# A nanobody against a bacterial ABC transporter subunit

The target is the ATP-binding protein of a bacterial amino acid ABC transporter, the subunit that powers transport by hydrolyzing ATP. The site is a patch of loops and adjoining helix and strand residues, with exposed backbone, nonpolar side chains and several charges.

Target sequence: MSAISTDLVTVRGVRKRFGAREVLRDIDLNVSSGSITVILGTNGAGKTTLLRILGLLERADEGTVIYDGIVPSVSTVTYGASTASPAQDKRYLPLRRQMLLAFQHPAIFSGSVLSNVTYGLELRGISRADAEERSMAALRDAGIAERAHQHASSLSGGEAARLSVARALALQPPLLLLDEPSASLDPYGTKLLEDLLLHMRDDLGMTAVVVTQDIFEARRVADQVAFLHEGRIIEQAPRDTFFSHPRDDRTRRFVAGELLV

The binder is a 122-residue nanobody with this starting sequence: EVQLVESGGGLVQPGRSLTLSCAASGFTVDGKNVGWYRQAPGKQRELVAAIQPNVYHYADSVKGRFTISRDNAKNSIYLQMNSLRPEDTALYYCALAEKFPRELDESNFDYWGQGTQVTVSS

Structure prediction before any mutation:
């Protein structure tokens, strides 16, 4: 029987060193299309570095990352000692433009709230008229359309979180990469983000990778969970299996709230 | 009303290429789930390729040889078929779903074309 591949991103054997410190130590990871994959780990485990490598903003020293389904052809990036940074390689620009990487503290640019959403669409070649229409719809869905024509610098922290969500809704990238997206949010902003992640998965078919140390967020939104510890993925499993029947003692202890140092 | 019209089928020799087109009317293909299915004689209809809405899926038997694409300006979807084999012989259907189907089962697609025949033979 012919089967449709559902792994949007496949990471095999990825290693990364900064000077003497090996941050990633033989990473394997599968990211299923249409799913929310949560990478759990403490600070210093390598989460941000891994996310930047996935987003083609950072090169790995070794390994392979396969992107299957983001652009019409399968794209394989194989890293070695002579591999140039993918961030500077024009061959990967079409692929990079299909991913949205959002860090914990999103940039807010001078100008209106609306222009802060349209900017990313216009950079991707969408006409101004279409970009404005999509951006207004996204601002309505994020609950800040009444702020659209106000200066973005006037937004509260909670409203800035809604702006970040509006950007993701407007772009609708095949792959959304989120670095600690709830860390600076109040409880209302966290609930909003989580509800919109679920909406984007369920109704828009978007794929997300979320790095966080928040176990409860993983319980609420994840389809798959991967435990990153000291530069290694200790295990990856469906959410319910990961929390109820962890295969590795380190995972079991982490889920139970035990300190692994 | 939604109408999907396939074209571009025909008889080709093994190893050759063919491009199928599907023109949509009454519904925009932008932001929608679109796909190509095929049915060989005596076989069940099977998925060939799909876009959901911006993610590309291929059956294992065609991966690397076939490419699905969407042209929002022309409201059309295409299937580029390279290195054709006799087992690719089938009636090819264009399909569209309004809502995201979590499974690419054919029952989750709402609108279908009449099909275009592709025959690969010596």
């Amino acid at each position: 029987m012919s089967a449709i591949s559902t792994d949007l991103v496949t990471v095999r054997g990825v290693r990364k060193r900064f000077g003497a410190r090996e941050v990633l130590r033989d990473i394997d990871l599968n990211v299923s299309s249409g799913s929310i994959t949560v990478i759990l780990g403490t600070n210093g485990a390598g989460k941000t570095t891994l996310l930047r490598i996935l987003g083609l903003l950072e090169r790995a020293d070794e390994g392979t990352v396969i992107y299957d389904g983001i652009v019409p052809s399968v794209s394989t990036v194989t890293y070695g000692a002579s591999t140039a940074s993918p961030a500077q390689d024009k061959r990967y620009l079409p692929l990079r433009r299909q991913m949205l990487l959002a860090f914990q503290h999103p940039a807010i640019f001078s100008g209106s709230v609306l222009s802060n959403v349209t900017y990313g669409l216009e950079l991707r070649g969408i006409s101004r008229a279409d970009a404005e229409e999509r951006s207004m719809a996204a601002l309505r869905d994020a609950g800040i359309a009444e702020r659209a024509h106000q200066h973005a610098s006037s937004l509260s922290g909670g409203e800035a979180a809604r702006l970040s969500v509006a950007r993701a809704l407007a772009l609708q990238p095949p792959l959304l990469l989120l670095d600690e997206p709830s860390a600076s949010l109040d409880p209302y902003g966290t609930k909003l983000l989580e509800d919109l992640l679920l909406h984007m998965r369920d109704d828009l078919g978007m794929t997300a990778v979320v790095v966080t140390q928040d176990i409860f967020e993983a319980r609420r939104v994840a389809d798959q969970v991967a435990f990153l510890h000291e530069g290694r993925i200790i295990e990856q499993a469906p959410r319910d299996t990961f929390f109820s029947h962890p295969r590795d003692d380190r995972t079991r202890r982490f889920v139970a709230g035990e300190l692994l140092v | 009303e939604v109408q999907l019209v396939e074209s571009g089928g025909g008889l080709v020799q093994p190893g050759r290429s063919l491009t199928l087109s599907c023109a949509a009317s009454g519904f925009t293909v932008d932001g929608k789930n679109v796909g190509w299915y095929r049915q060989a004689p005596g076989k069940q209809r099977e998925l060939v390729a799909a876009i959901q809405p911006n993610v590309y899926h291929y059956a294992d038997s065609v991966k690397g040889r076939f490419t699905i694409s969407r042209d929002n300006a022309k409201n059309s979807i295409y299937l580029q078929m390279n290195s054709l084999r006799p087992e690719d012989t089938a009636l090819y259907y264009c399909a569209l779903a309004e809502k995201f189907p979590r499974e690419l089962d054919e029952s989750n697609f709402d609108y279908w074309g009449q099909g275009t025949q592709v025959t690969v033979s010596s």

Numbering is sequential along each chain and follows no antibody scheme. All structures and changes in binding are computational predictions, unconfirmed by measurement.

The starting binder makes much of its contact through CDR2, the second of its three recognition loops. Its Asn54 and Val55 rest against target Pro174, and Val55 also meets target Gly69. Its Tyr56 lies along the target loop from Gly69 to Pro72, while its Tyr58 hydrogen-bonds to the backbone of that proline. In CDR3, Phe100 touches target Gly205, and Arg102 forms a salt bridge with target Asp202. In the framework, Leu47 meets target Ile4, and Lys63 pairs with target Asp68.

Each design makes one or more substitutions in the current lead, the best binder predicted so far, beginning with this sequence.

Design 1. Changing histidine 57 to asparagine in CDR2 seems, by prediction, to diminish affinity. The histidine only grazes target Ile4 and Ser33, yet the variant cannot be placed reliably on the target. Such light contacts do not explain the loss, and the substitution is dropped.

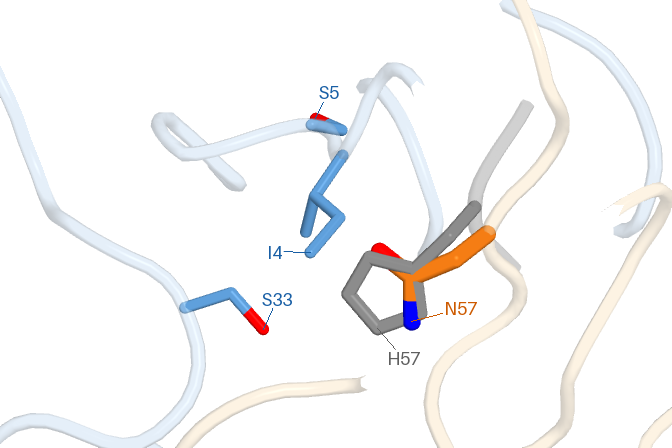
Histidine 57 to asparagine, with the old side chain in gray, the new one in orange, and target Ile4, Ser5 and Ser33 in blue. Throughout, dashed lines are the polar contacts of just the one model drawn; a bond that most other predictions lack is treated as absent in the text.

Design 2. The variant combining valine 55 to isoleucine and tyrosine 56 to phenylalanine in CDR2 with leucine 104 to isoleucine in CDR3 is predicted to bind less avidly than the current lead. In the lead, Val55 fits against target Gly69 and Pro174, Tyr56 covers target Gly69, Val71 and Pro72, and Leu104 has no lasting contact. The variant yields no dependable model of the complex. Added bulk or the missing hydroxyl could matter, but the three effects cannot be separated, and none of the changes is kept.

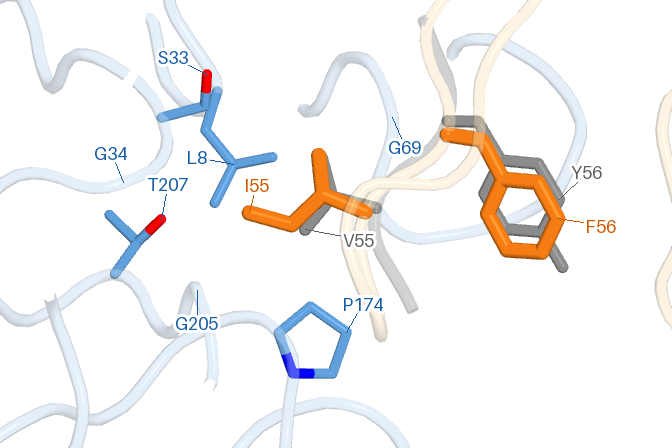
Valine 55 to isoleucine and tyrosine 56 to phenylalanine, with target residues including Leu8, Gly69 and Pro174.

Design 3. The computed effect of leucine 104 to isoleucine alone is detrimental. This CDR3 leucine has no steady partner on the target, yet its isomer leaves the binding geometry uncertain. Branching closer to the backbone may alter the shape of the loop. Leucine stays, and the previous loss cannot safely be blamed on CDR2.

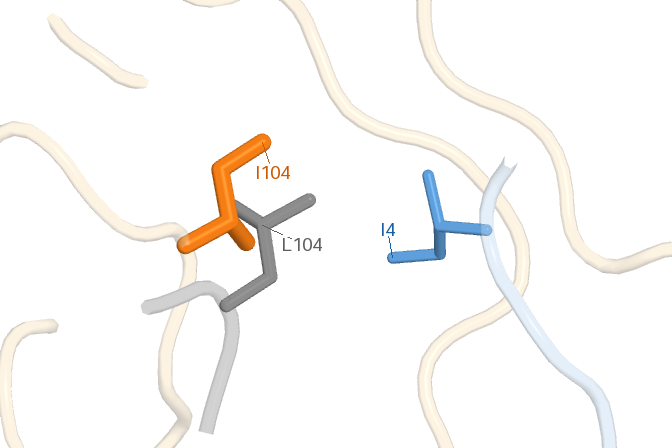
Leucine 104 to isoleucine, with target Ile4.

Design 4. Swapping phenylalanine 100 to asparagine in CDR3 is expected to make the nanobody a weaker binder. The ring lies against target Gly205, whereas the asparagine variant finds no well-defined position. Glycine leaves its backbone accessible to a flat ring, and a small polar amide is probably a poor replacement. The lead is unchanged.

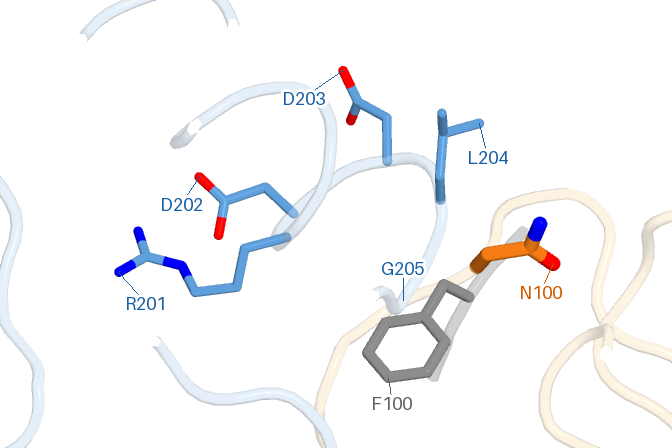
Phenylalanine 100 to asparagine, with the target segment from Arg201 to Gly205.

Design 5. With the current lead as the baseline, asparagine 54 to phenylalanine in CDR2 lowers predicted affinity. The asparagine sits against target Pro174, and the variant's contacts are too uncertain to read. Aromatic rings often stack well on proline, but this position may lack the room or need a polar group. Asparagine is retained.

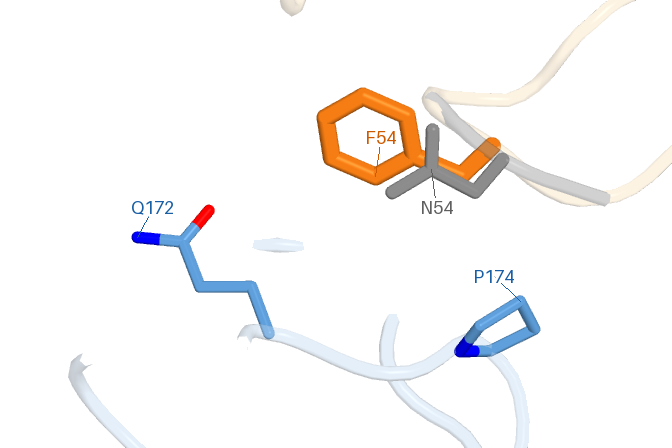
Asparagine 54 to phenylalanine, with target Gln172 and Pro174.

Design 6. When it comes to arginine 102 to lysine in CDR3, modelled binding gets worse. The arginine pairs with target Asp202 while lying near the like charge of target Arg201. Lysine keeps the positive charge but gives no convincing complex, which suggests that the reach or multiple hydrogen-bond donors of arginine matter. Arginine stays.

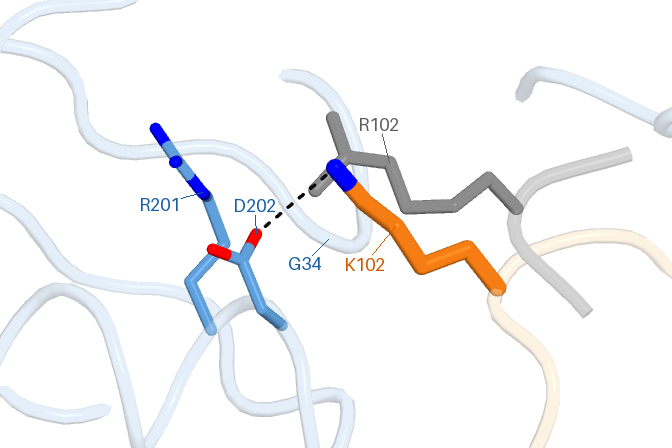
Arginine 102 to lysine, with target Gly34, Arg201 and Asp202.

Design 7. Changing tyrosine 56 to isoleucine in CDR2 appears to diminish computed affinity. The tyrosine shares a backbone-to-backbone hydrogen bond with target Gly69 and spreads over that residue and the nearby Val71 and Pro72. With isoleucine, the binder's placement becomes doubtful. A branched aliphatic side chain probably cannot cover this loop as a ring does, and the lead stands.

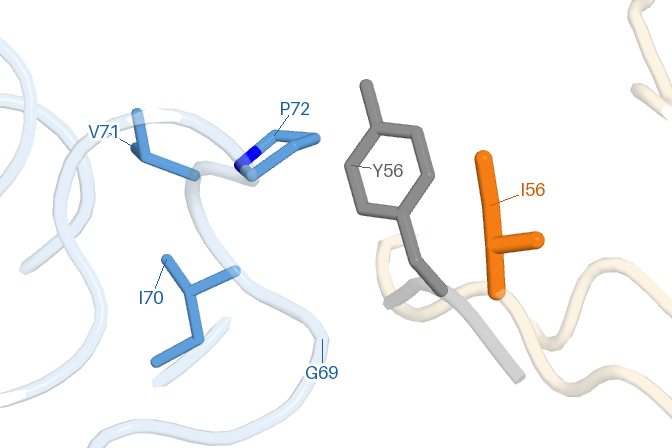
Tyrosine 56 to isoleucine, with target Gly69, Ile70, Val71 and Pro72.

Design 8. The variant combining glycine 31 to arginine in CDR1, histidine 57 to asparagine in CDR2 and proline 101 to serine in CDR3 is predicted to bind more avidly than the current lead. Where glycine has no steady contact, Arg31 lies against target Arg134 despite their like charges. Binder Asn57 sits more firmly on target Ile4 than the histidine does, and position 101 has no stable partner before or after. Binder Phe100 gains contact with target Asp202. Binder Arg102 loses its salt bridge to that aspartate but settles against target Gly34 and hydrogen-bonds to its backbone.

No single substitution can take the credit. Since Asn57 alone is unfavorable, its companions presumably either outweigh it or change its effect. All three pass into the new lead.

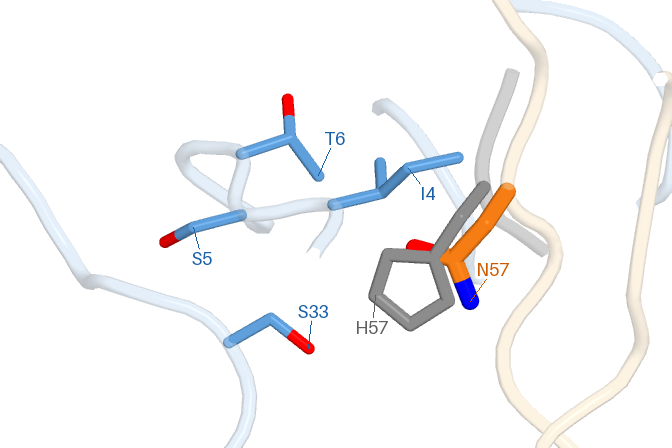
Histidine 57 to asparagine, with target Ile4, Ser5, Thr6 and Ser33.

Design 9. The predicted effect of glutamine 52 to asparagine in CDR2 is strongly favorable. Neither side chain steadily touches the target, but the neighboring binder Pro53 now meets target Leu204, while binder Asn57 leaves target Ile4. Shortening the amide side chain by one methylene may let the loop seat differently. This design becomes the current lead.

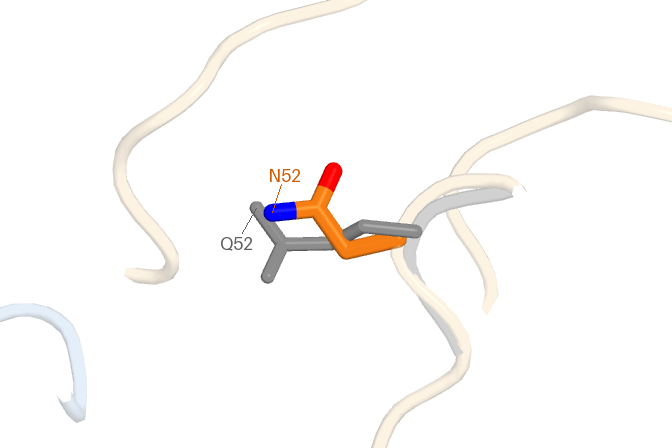
Glutamine 52 to asparagine, with no target residue close enough to be drawn.

Design 10. Swapping phenylalanine 100 to serine in CDR3 is expected to leave a much weaker binder. In the current lead the ring spans target Asp202, Asp203 and Gly205, whereas serine only brushes Asp203. Binder Pro53 loses target Leu204, binder Arg102 trades a hydrogen bond to the backbone of target Arg201 for packing against that residue, and binder Asn57 regains target Ile4. As with asparagine here, a small polar group seems unable to replace the ring's broad surface. Phenylalanine stays.

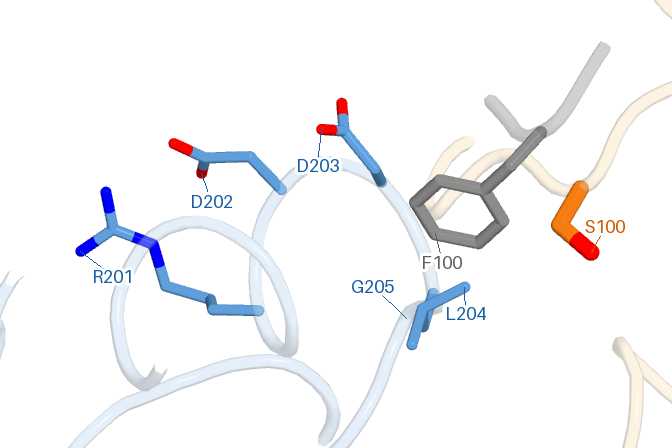
Phenylalanine 100 to serine, with target residues including Asp202, Asp203 and Gly205.

Design 11. Relative to the current lead, tyrosine 56 to alanine in CDR2 sharply lowers predicted affinity. The tyrosine covers the whole target stretch from Gly69 to Pro72, and the alanine variant has no trustworthy bound arrangement. Alanine, like isoleucine, could in principle keep the backbone hydrogen bond to target Gly69, so both losses point to the side chain. Tyrosine is kept.

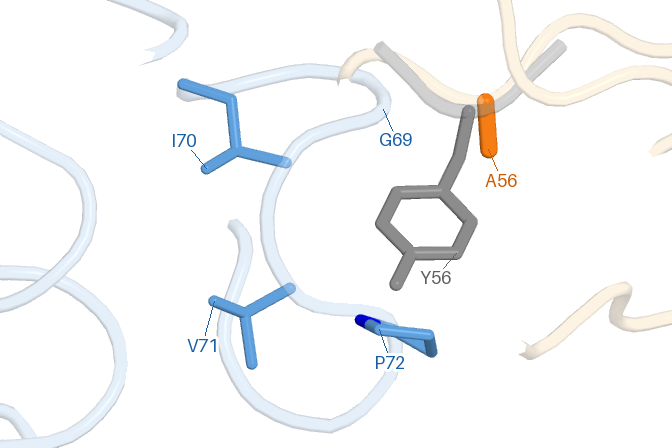
Tyrosine 56 to alanine, with the target loop from Gly69 to Pro72.

Design 12. With proline 53 to phenylalanine in CDR2, modelled binding gets much worse. Proline touches target Leu204, while phenylalanine also reaches target Gln172 and Met206, and binder Asn57 recovers target Ile4. These added contacts do not account for the result. Proline's restraint on the loop backbone may be worth more than the extra surface, and it remains in the lead.

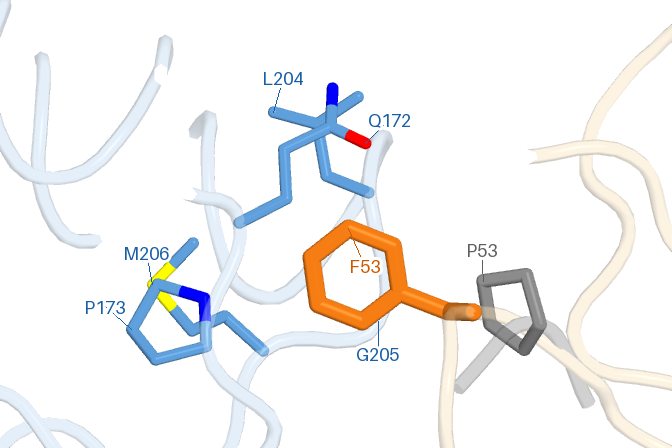
Proline 53 to phenylalanine, with target residues including Gln172, Leu204 and Met206.

Design 13. Changing asparagine 33 to threonine in CDR1 seems to enhance computed affinity. Neither residue holds a contact with the target, and the only contact change is that binder Arg102 loses its hydrogen bond to the backbone of target Arg201. The interface therefore offers no explanation, although threonine may help shape the binder's own loops. The substitution is carried forward.

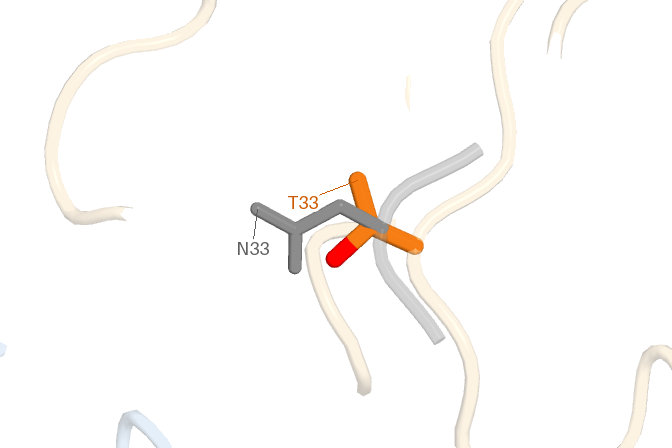
Asparagine 33 to threonine, with no target residue near enough to appear.

Design 14. The valine 55 to leucine variant is predicted to bind far less avidly than the current lead. This CDR2 valine nestles among target Leu8, Gly69 and Pro174, and leucine keeps the other contacts but loses the glycine. Both side chains are hydrophobic, so the preference probably reflects valine's compact shape. The lead is unchanged.

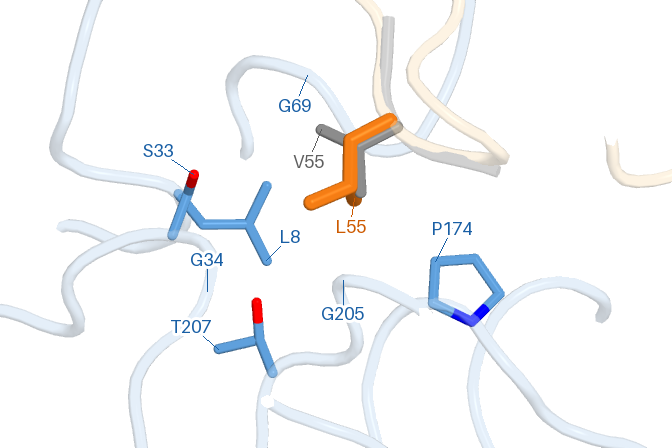
Valine 55 to leucine, with target residues including Leu8, Gly69 and Pro174.

Design 15. The computed effect of asparagine 52 to glutamine, which restores the original CDR2 residue, is detrimental. Neither residue engages the target, and no contacts shift elsewhere. The preference for the shorter amide thus holds with binder Thr33 present, and the contact between binder Pro53 and target Leu204 is unlikely to be its whole explanation. Asparagine stays.

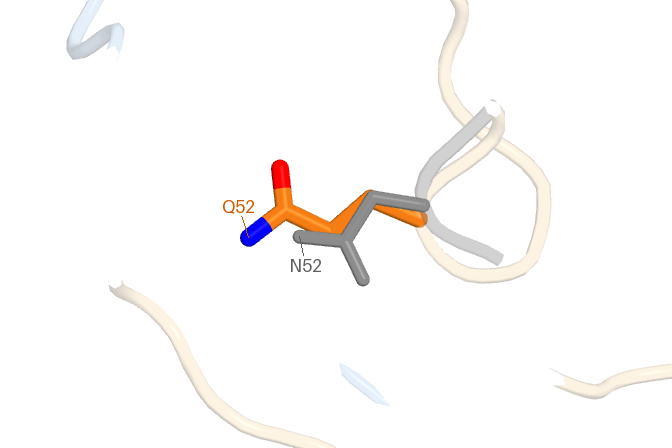
Asparagine 52 to glutamine, with no target residue within drawing range.

Design 16. Swapping asparagine 52 to glutamate is expected to leave a far weaker binder. This CDR2 position still makes no steady contact, but binder Pro53 loses its hold on target Leu204. Glutamate has the length of glutamine and adds a negative charge, which may disturb the loop further. The substitution is discarded.

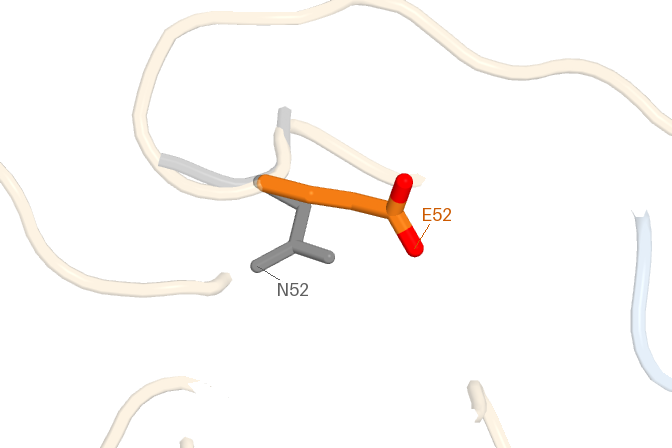
Asparagine 52 to glutamate, with no target residue close enough to show.

The best binder overall is design 13, which is predicted to bind far better than the starting nanobody and has a confidently modelled interface. It carries glycine 31 to arginine, asparagine 33 to threonine, glutamine 52 to asparagine, histidine 57 to asparagine and proline 101 to serine.

Final sequence: EVQLVESGGGLVQPGRSLTLSCAASGFTVDRKTVGWYRQAPGKQRELVAAINPNVYNYADSVKGRFTISRDNAKNSIYLQMNSLRPEDTALYYCALAEKFSRELDESNFDYWGQGTQVTVSS

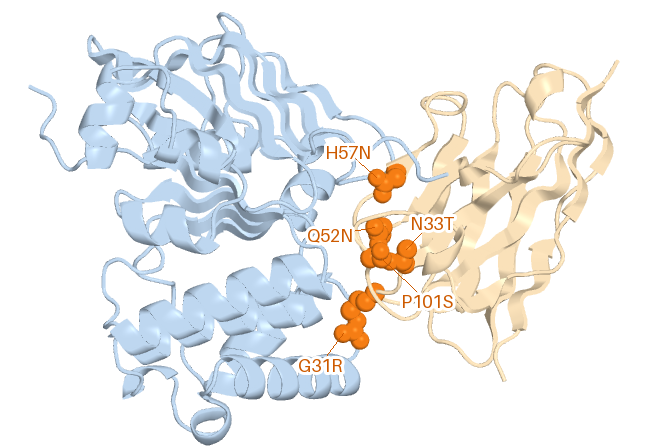
The whole final complex, with the target in pale blue, the binder in pale orange and the side chains that differ from the start as orange spheres.

Against this target, the predictions favor a closely fitted CDR2. It places a rigid Pro53 on target Leu204, a compact Val55 among target Leu8, Gly69 and Pro174, and an aromatic Tyr56 along target Gly69 to Pro72. Its small, polar Asn54 touches target Pro174 and hydrogen-bonds to the backbone of target Gln172. In CDR3, they favor the ring of Phe100 over target Asp202, Asp203 and Gly205, together with Arg102, which in the final model both bonds to the backbone of target Gly34 and pairs with target Asp202. Binder Tyr58, Asp30 and Lys63 add polar links to target Pro72, Arg134 and Asp68 respectively, though their importance is untested.

Behind this contact surface, the predictions favor binder Asn52 and Thr33, while Arg31, Asn57 and Ser101 are supported only as a group. In the binder, they disfavor longer side chains at 52 and 55, phenylalanine at 53 or 54, and loss of the ring at 56 or 100. Even lysine at 102 and isoleucine at 104 are unfavorable in the starting design. The substitutions that improve predicted binding on their own leave the contacting side chains in place and change residues with no steady contact of their own.